# Shaping a nanobody against PqqD

An aspartate in the short loop between a strand and a helix marked this site on PqqD, an alphaproteobacterial peptide chaperone of pyrroloquinoline quinone biosynthesis.

Target: MRAAALRNPGSRRPRGSGDDAVSQPRLAPGVRLSFDQRRQSWILQAPERVVLLDAIGADVLKHVDGKTATAAIVASLAEEYDASADEIAGDIADLIADLAERGLLVVR

Starting nanobody: EVQLVESGGGLVQPGGSLRLSCAASGFSFRFSIMSWVRQAPGKGLEWIGRILGDGSTSYNPSLKSLVTISRDNSKNTLYLQMNSLRAEDTATYYCAKSLNAGILGDDPLDGLDYWGQGTTVTVSS

Structure prediction before any mutation:
């Protein structure tokens, strides 16, 4: 079986709507963001699993506090990286949605 | 739509060097996690390495001394530099995109959603 044939279709979650832009994601209970010195990587530590992050993923999650709307997180990161909000909004929304689907974030 | 096109393959003599390119479009390349994967004839997939959105790299330990991954975000292009090539490096080389920026999988082949068609490298005297 070829590797290309093993890949699923693209993202299963639709792109964010206006409701997603105003949602205020937070880490799920028992989930922590930390830097793991052995792995030299940022991680989300959950009770029964670890998710490895790159620096961009870690930066997104540093803005996740249950009080900051997703659109504001996008705006902050766009300013930090000298990028347009439109350019990165989809990637940030997809990351948040994926982590929420995994039970690592709660979005309201 | 996501498109990945590898190029730069061909015939090279043992001990030689080769740089492969992957032209990317249809997504935010500079924030993406990109990987190189190869498949020798009749063999399974072998992950070569990846480059993160922040430019940092990690490699298959058995290949680390032979390869360098880089990216040029202004050209939406991923590169694989290979040195000291041997016959066992004969393979089809693929670039692949992870589903989401920001998340690293435990299995380096998991989560590679989009693949190019590949470019063939033949190492032969």
């Amino acid at each position: 079986m070829r590797a290309a044939a093993l890949r699923n279709p693209g993202s299963r979650r639709p792109r964010g709507s206006g409701d997603d832009a105003v949602s205020q994601p937070r880490l799920a209970p028992g989930v922590r963001l930390s830097f793991d010195q052995r792995r030299q990587s940022w991680i989300l530590q959950a009770p029964e699993r670890v998710v490895l992050l790159d620096a961009i993923g870690a930066d997104v999650l540093k803005h996740v506090d249950g009080k900051t709307a997703t659109a504001a997180i996008v705006a902050s990161l766009a300013e930090e990286y000298d990028a347009s909000a439109d350019e990165i909004a989809g990637d940030i929304a997809d990351l948040i949605a994926d982590l929420a689907e995994r039970g690592l974030l709660v979005v309201r | 739509e996501v498109q990945l096109v590898e190029s730069g393959g061909g015939l090279v003599q043992p001990g030689g060097s080769l740089r492969l390119s992957c032209a990317a479009s249809g997504f935010s390349f500079r924030f993406s996690i990109m990987s190189w994967v190869r498949q020798a004839p009749g063999k399974g997939l072998e992950w070569i390495g990846r480059i993160l959105g922040d430019g940092s790299t990690s490699y298959n330990p058995s290949l680390k001394s032979l390869v360098t991954i880089s990216r040029d975000n202004s050209k939406n292009t991923l590169y694989l530099q290979m040195n000291s090539l041997r016959a066992e490096d004969t393979a089809t080389y693929y670039c692949a995109k992870s589903l989401n920026a920001g998340i690293l999988g435990d299995d380096p082949l998991d989560g590679l959603d989009y693949w190019g068609q590949g470019t063939t490298v033949t190492v032969s005297s």

All structures were predicted, and each outcome came from comparing computed interfaces rather than from measurement. Numbering is sequential along each chain.

Initially, the binder's CDR3 made backbone hydrogen bonds with that aspartate, target Asp54, and with target Leu52, while CDR1 lay against target Ile56, Tyr81 and Ile88. Each trial mutated the template, the best binder so far, and only improvements were carried forward.

## Trial 1: F31G+G111D+L112G

Binder Phe31 rested against target Ile56, Tyr81 and Ile88, Gly111 had no stable partner, and Leu112 grazed target Arg7. Together, the mutations were predicted to hurt binding. The binder could not be placed reliably, perhaps because its aromatic anchor was gone.

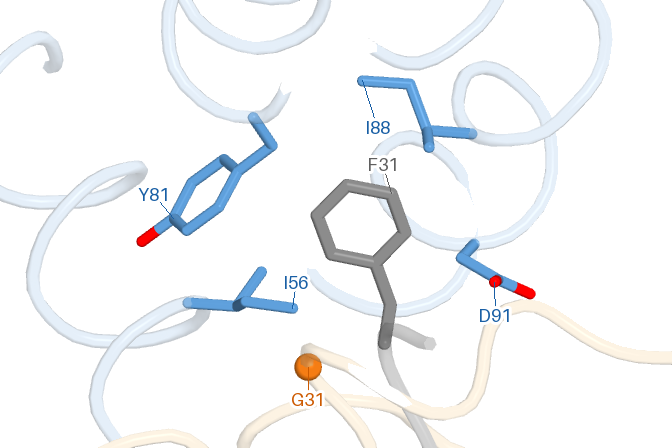
F31G, with the old side chain gray, the new residue orange, and target Ile56, Tyr81 and Ile88 blue. Dashes in these pictures mark polar contacts in a single prediction; the text follows the consensus of the predictions, so the two can differ.

## Trial 2: R30Q+D106E

Binder Arg30 formed a salt bridge with target Glu87, and Asp106 brushed target Leu52. The outcome was a predicted loss of binding. No dependable structure emerged, though neutral glutamine could not have preserved the bridge.

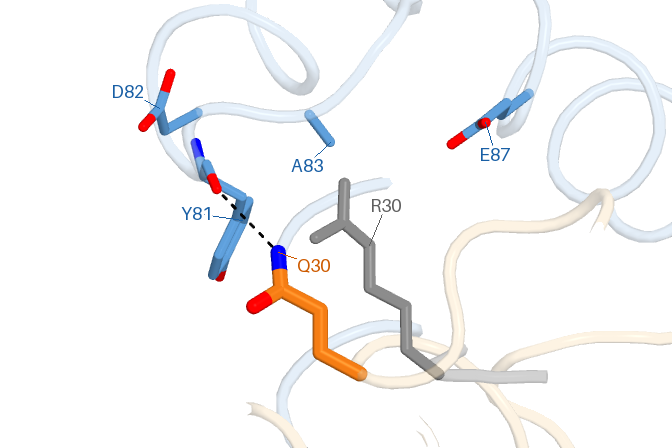
R30Q near target Asp82 and Glu87.

## Trial 3: L99R+L104I

In CDR3, Leu99 lacked a stable contact, while Leu104 lay along target Leu52 and Leu53. As a result of the pair, predicted affinity was gained, and this became the template. In a shifted pose, Ile104 kept the backbone bond to target Leu52 and also reached target Asp54; Arg99 remained unpartnered. Beta-branched isoleucine may suit strand pairing, although neither mutation was isolated.

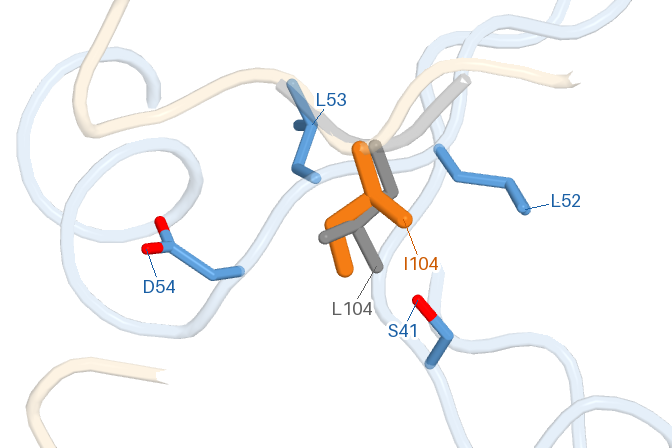
L104I beside target Leu52, Leu53 and Asp54.

## Trial 4: R30H

Binder Arg30 now held both target Glu87 and the backbone of target Asp82. Once histidine was introduced, the nanobody became a weaker predicted binder. His30 kept neither interaction, probably being too short and mostly uncharged.

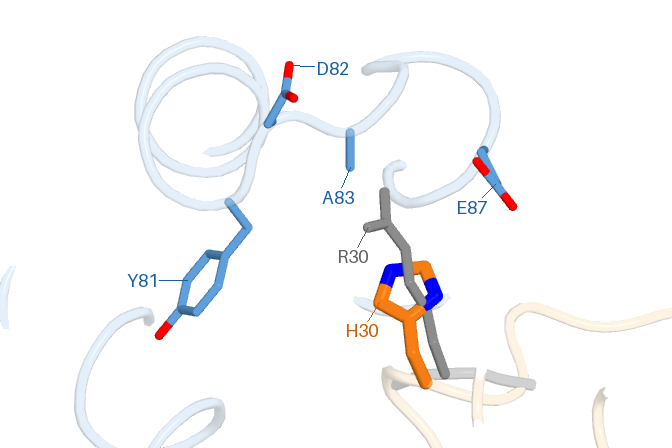
R30H near target Asp82 and Glu87.

## Trial 5: N100W+G102Y

Binder Asn100 hydrogen-bonded to target Asp98, and Gly102 to the backbone of target Asp54. These mutations within CDR3 disfavored modelled binding. Tyr102 found target Val51, Leu53, Leu95 and Leu99, but Trp100 went unpartnered, and binder Ile103 left target Leu95, Asp98 and Leu99. The added bulk seemingly displaced the loop.

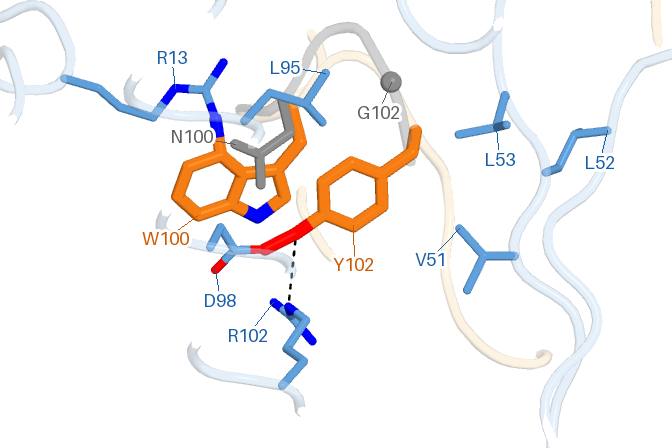
N100W+G102Y near target Leu95 and Asp98, with the old binder overlaid on the new pose.

## Trial 6: I33N+L52I

Binder Ile33 in CDR1 and Leu52 in CDR2 both skimmed target Asp54. For predicted binding, the pair was harmful. Asn33 hydrogen-bonded to that aspartate and Ile52 pressed against it, but the pose shifted, bringing binder Arg99 near the like-charged target Arg102. The new contacts may not have repaid that rearrangement.

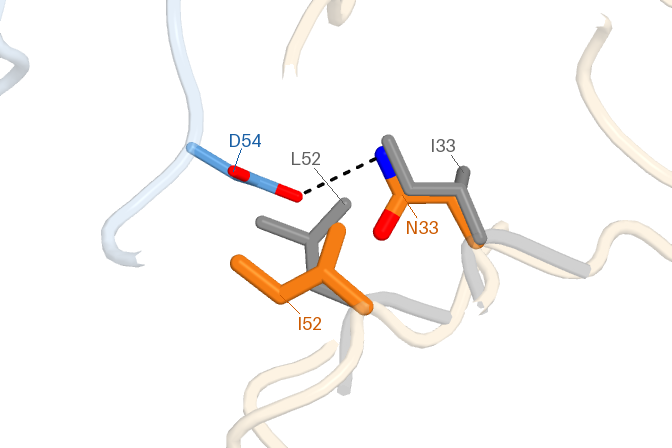
I33N+L52I beside target Asp54.

## Trial 7: L52D

Here binder Leu52, in glancing contact with target Asp54, changed alone. The mutation hurt predicted binding. The two aspartates sat together, the pose moved, and binder Arg30 and Ile103 lost target Asp82 and Asp98, respectively. Those distant losses may have contributed.

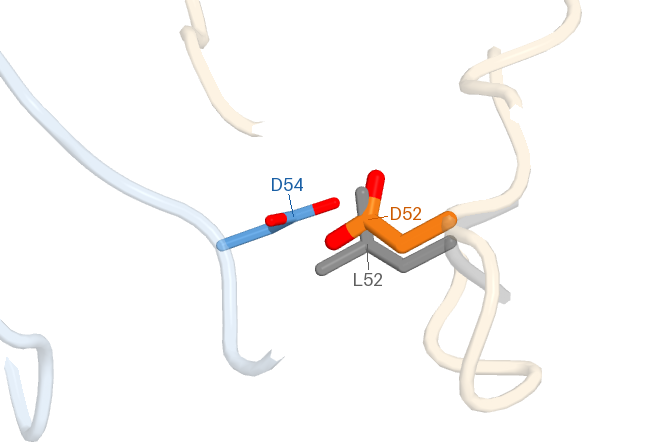
L52D beside target Asp54.

## Trial 8: D54E

The binder's own Asp54, in CDR2, had no lasting contact. The outcome was no real change in computed binding. Although the pose shifted, Glu54 also stayed free, presumably leaving room for its extra length.

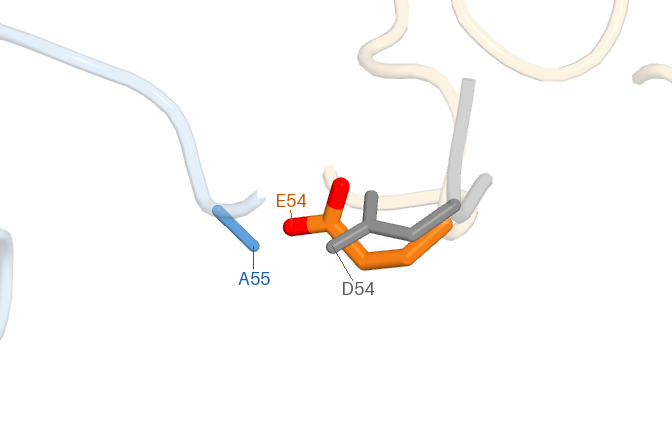
D54E near target Ala55.

## Trial 9: F31S

Binder Phe31 nestled among target Ile56, Tyr81, Ala83 and Ile88. As a result of F31S, much predicted affinity was lost. The complex could not be modelled with confidence; small, polar serine probably left this hydrophobic patch uncovered.

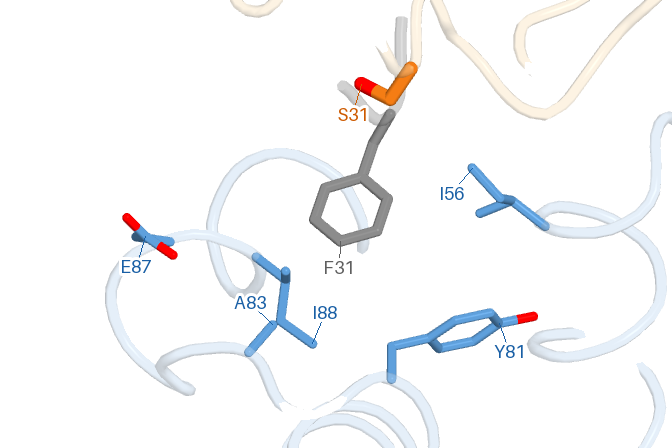
F31S among target Ile56, Tyr81, Ala83 and Ile88.

## Trial 10: S28R+N100S+Y114Q

Binder Ser28 and Asn100 hydrogen-bonded to target Glu87 and Asp98, respectively, and Tyr114 leaned on target Pro9. With these mutations, the nanobody became a tighter predicted binder and the new template.

In the shifted pose, Arg28 formed a salt bridge with target Glu87, Ser100 kept the hydrogen bond and added target Leu95, and Gln114 disengaged. Binder Arg99 now paired with target Asp98, and Gly105 with the backbone of target Leu52. Better charge matching and longer strand pairing plausibly both helped.

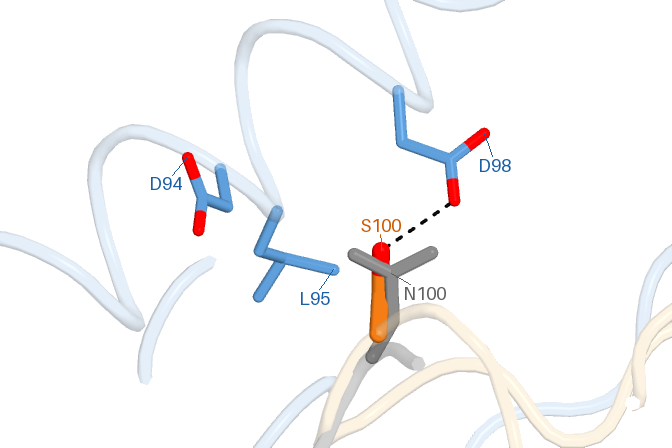
N100S beside target Asp94, Leu95 and Asp98.

## Trial 11: R50L

Binder Arg50 made no persistent contact with the target. This mutation within CDR2 disfavored predicted binding. Leu50 made none either, while binder Ile33 lost target Asp54 and binder Asp110 gained a salt bridge to target Arg102. The contacts gave no clear explanation.

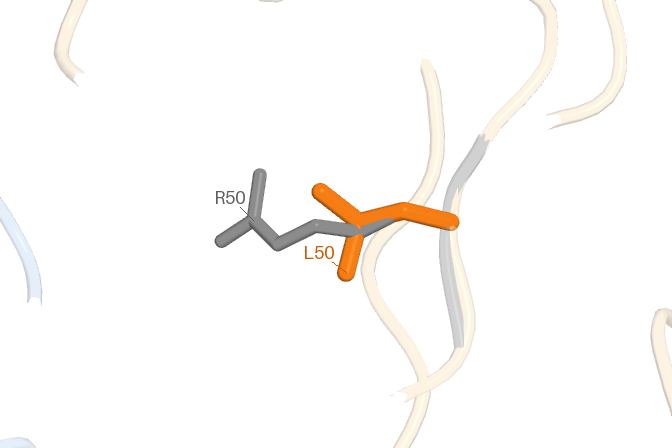
R50L, with the old binder overlaid on the new pose and no target residue close enough to draw.

## Trial 12: R28S+I104L

Binder Arg28 paired with target Glu87, and Ile104 lay along target Leu52 to Asp54. For modelled binding, restoring both starting residues was harmful. Ser28 only grazed the target's acids; Leu104 kept the local contacts, but neighboring Gly105 lost its backbone bond. Either reversion could have been responsible.

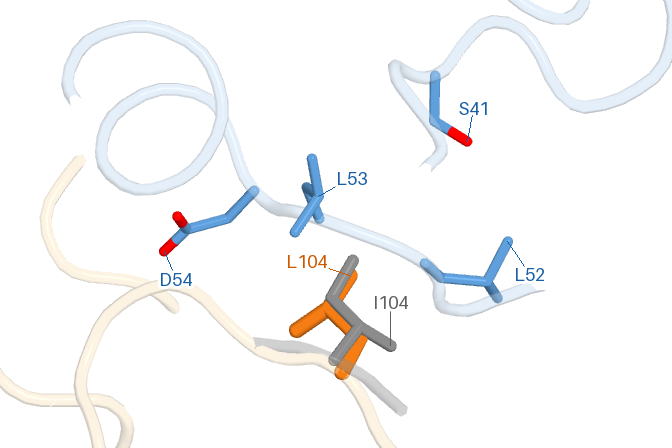
I104L beside target Leu52, Leu53 and Asp54.

## Trial 13: R28S+R99L+S100N

Binder Arg28 engaged target Glu87, Arg99 engaged target Asp98 and Glu101, and Ser100 bonded to target Asp98. Reverting all three badly hurt predicted binding. Asn100 retained the hydrogen bond, but the arginines' salt bridges and binder Gly105's backbone bond vanished. Removing positive charge from beside acidic helices was a likely cause.

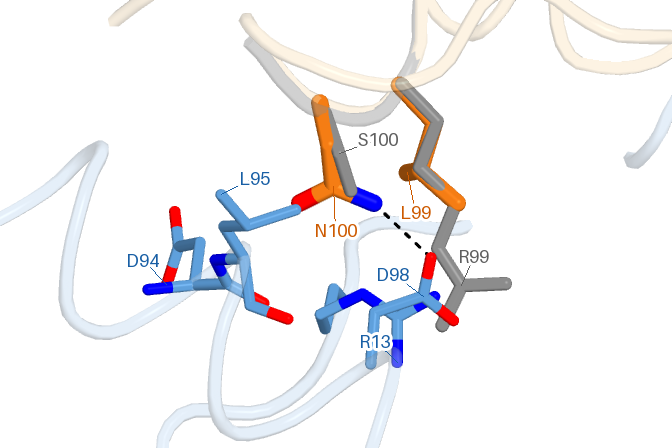
R99L+S100N near target Leu95 and Asp98, with the old binder overlaid on the new pose.

## Trial 14: L52D

In this template, binder Leu52 sat against target Asp54. The outcome was a large gain in predicted binding, and the mutation joined the template. Asp52 again lay beside a like charge, while binder Arg28 gained packing and a hydrogen bond to the backbone of target Gly90, and approached target Arg15. Local chemistry did not explain the reversal from trial 7; the effect apparently depended on the mutations acquired since.

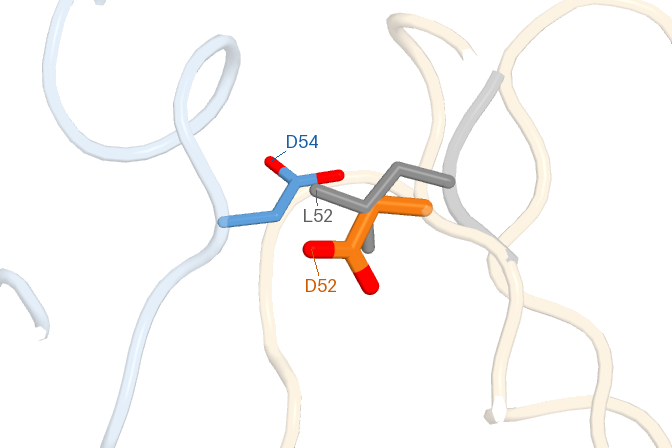
L52D beside target Asp54, with the old binder overlaid on the new pose.

## Trial 15: R28K+G102R

Binder Arg28 now bridged target Asp91 and Asp94, while Gly102 bonded to the backbone of target Asp54. As a result of the pair, predicted affinity fell sharply. Lys28 moved to target Ile56, the binder's new Arg102 paired with the backbone of target Leu52, and binder Arg30 lost its salt bridge. As with tyrosine, a large replacement for glycine may have pushed the loop out of register.

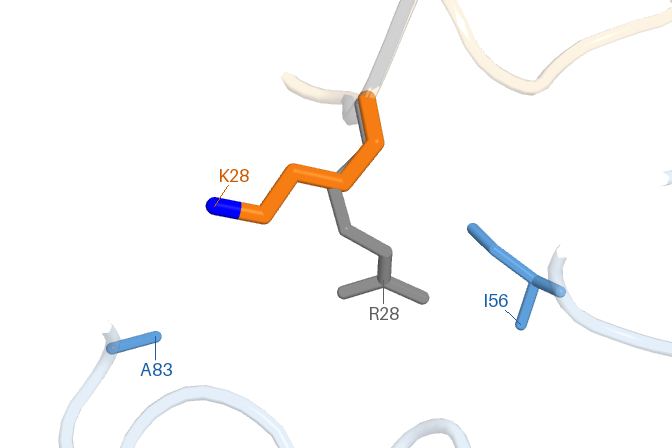
R28K near target Ile56 and Ala83, with the old binder overlaid on the new pose.

## Trial 16: D54E

Binder Asp54 now lightly touched target Ala55, Ile56 and Tyr81. Once glutamate was introduced, the nanobody became a far weaker predicted binder. Glu54 pressed on target Ile56, and the backbone of binder Gly53 lost its bond to target Asp54. Length that was harmless in trial 8 perhaps no longer fitted.

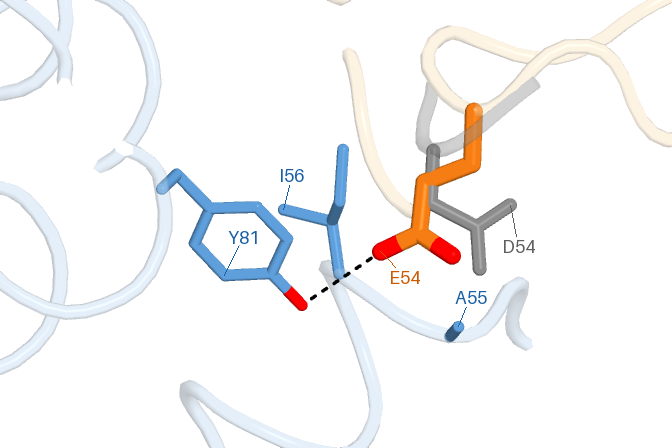
D54E beside target Ala55, Ile56 and Tyr81.

## Trial 17: F31Q+D113N

Binder Phe31 covered its hydrophobic patch, and Asp113 brushed target Arg7. These mutations in CDR1 and CDR3 strongly disfavored computed binding. Gln31 merely skimmed target Asp91, and Asn113 the target's N-terminal region. Given F31S, losing the ring was the likelier cause.

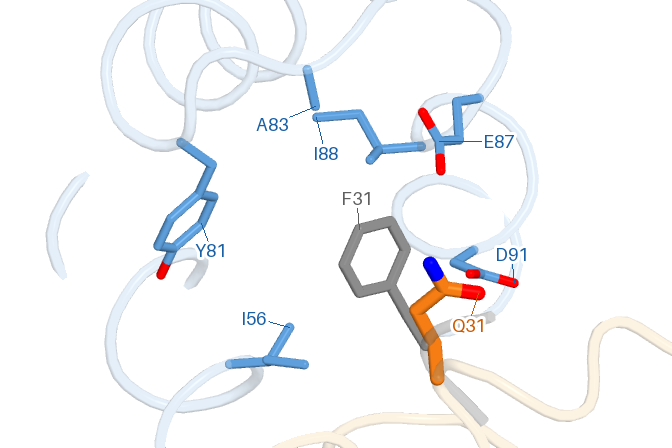
F31Q near target Ile56, Tyr81, Ile88 and Asp91.

## Trial 18: R30W+R99N+Q114L

Binder Arg30 and Arg99 formed salt bridges with target Glu87 and Asp98, respectively, while Gln114 grazed target Asn8 to Gly10. For predicted binding, the combination was very harmful. No trustworthy placement was found, but losing both positive charges plausibly mattered.

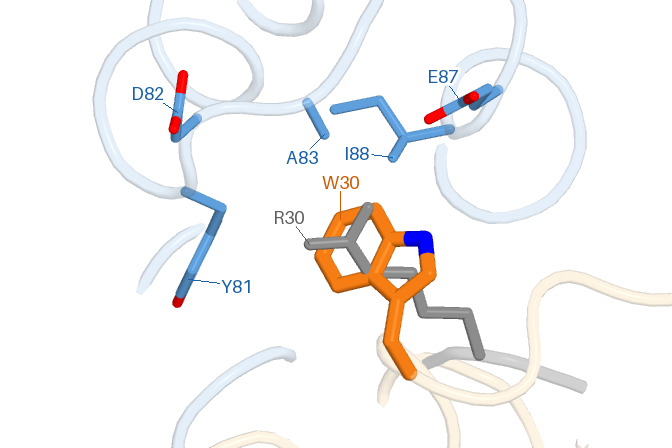
R30W near target Tyr81 and Glu87.

## The final design and what PqqD wants

The best design came from trial 14 and carried S28R+L52D+L99R+N100S+L104I+Y114Q. Its interface was confidently modelled, and its predicted binding far surpassed that of the start.

Final nanobody: EVQLVESGGGLVQPGGSLRLSCAASGFRFRFSIMSWVRQAPGKGLEWIGRIDGDGSTSYNPSLKSLVTISRDNSKNTLYLQMNSLRAEDTATYYCAKSRSAGIIGDDPLDGLDQWGQGTTVTVSS

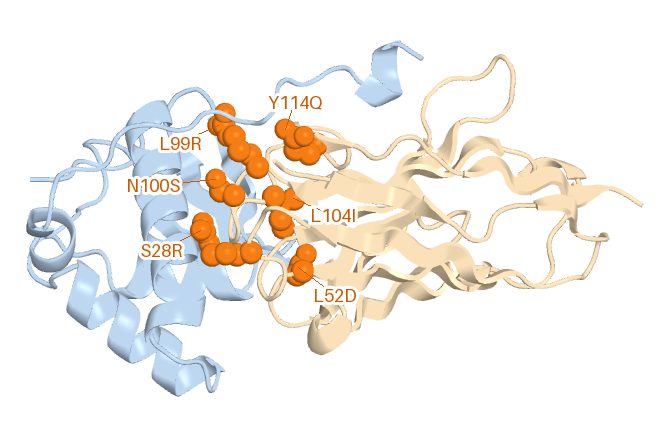
The final complex, with the target pale blue, the binder pale orange and side chains differing from the start as orange spheres.

The predictions favored arginines facing the target's acidic helices: binder Arg28 at target Asp91 and Asp94, Arg30 at target Glu87, and Arg99 at target Asp98, supported by a small hydrogen-bonding Ser100. They also favored hydrophobic anchors, with binder Phe31 on target Ile56, Tyr81, Ala83 and Ile88, and the never-mutated Ile103 on target Leu95 and Leu99. Binder Gly102, Ile104 and Gly105 supplied backbone pairing with target Leu52 and Asp54.

In CDR2, the predictions favored short aspartates at binder positions 52 and 54, but only in the later templates. They argued against polar or tiny residues at binder position 31, replacing Arg30 or Arg50, and probably bulk at 102, which was tested only alongside other mutations.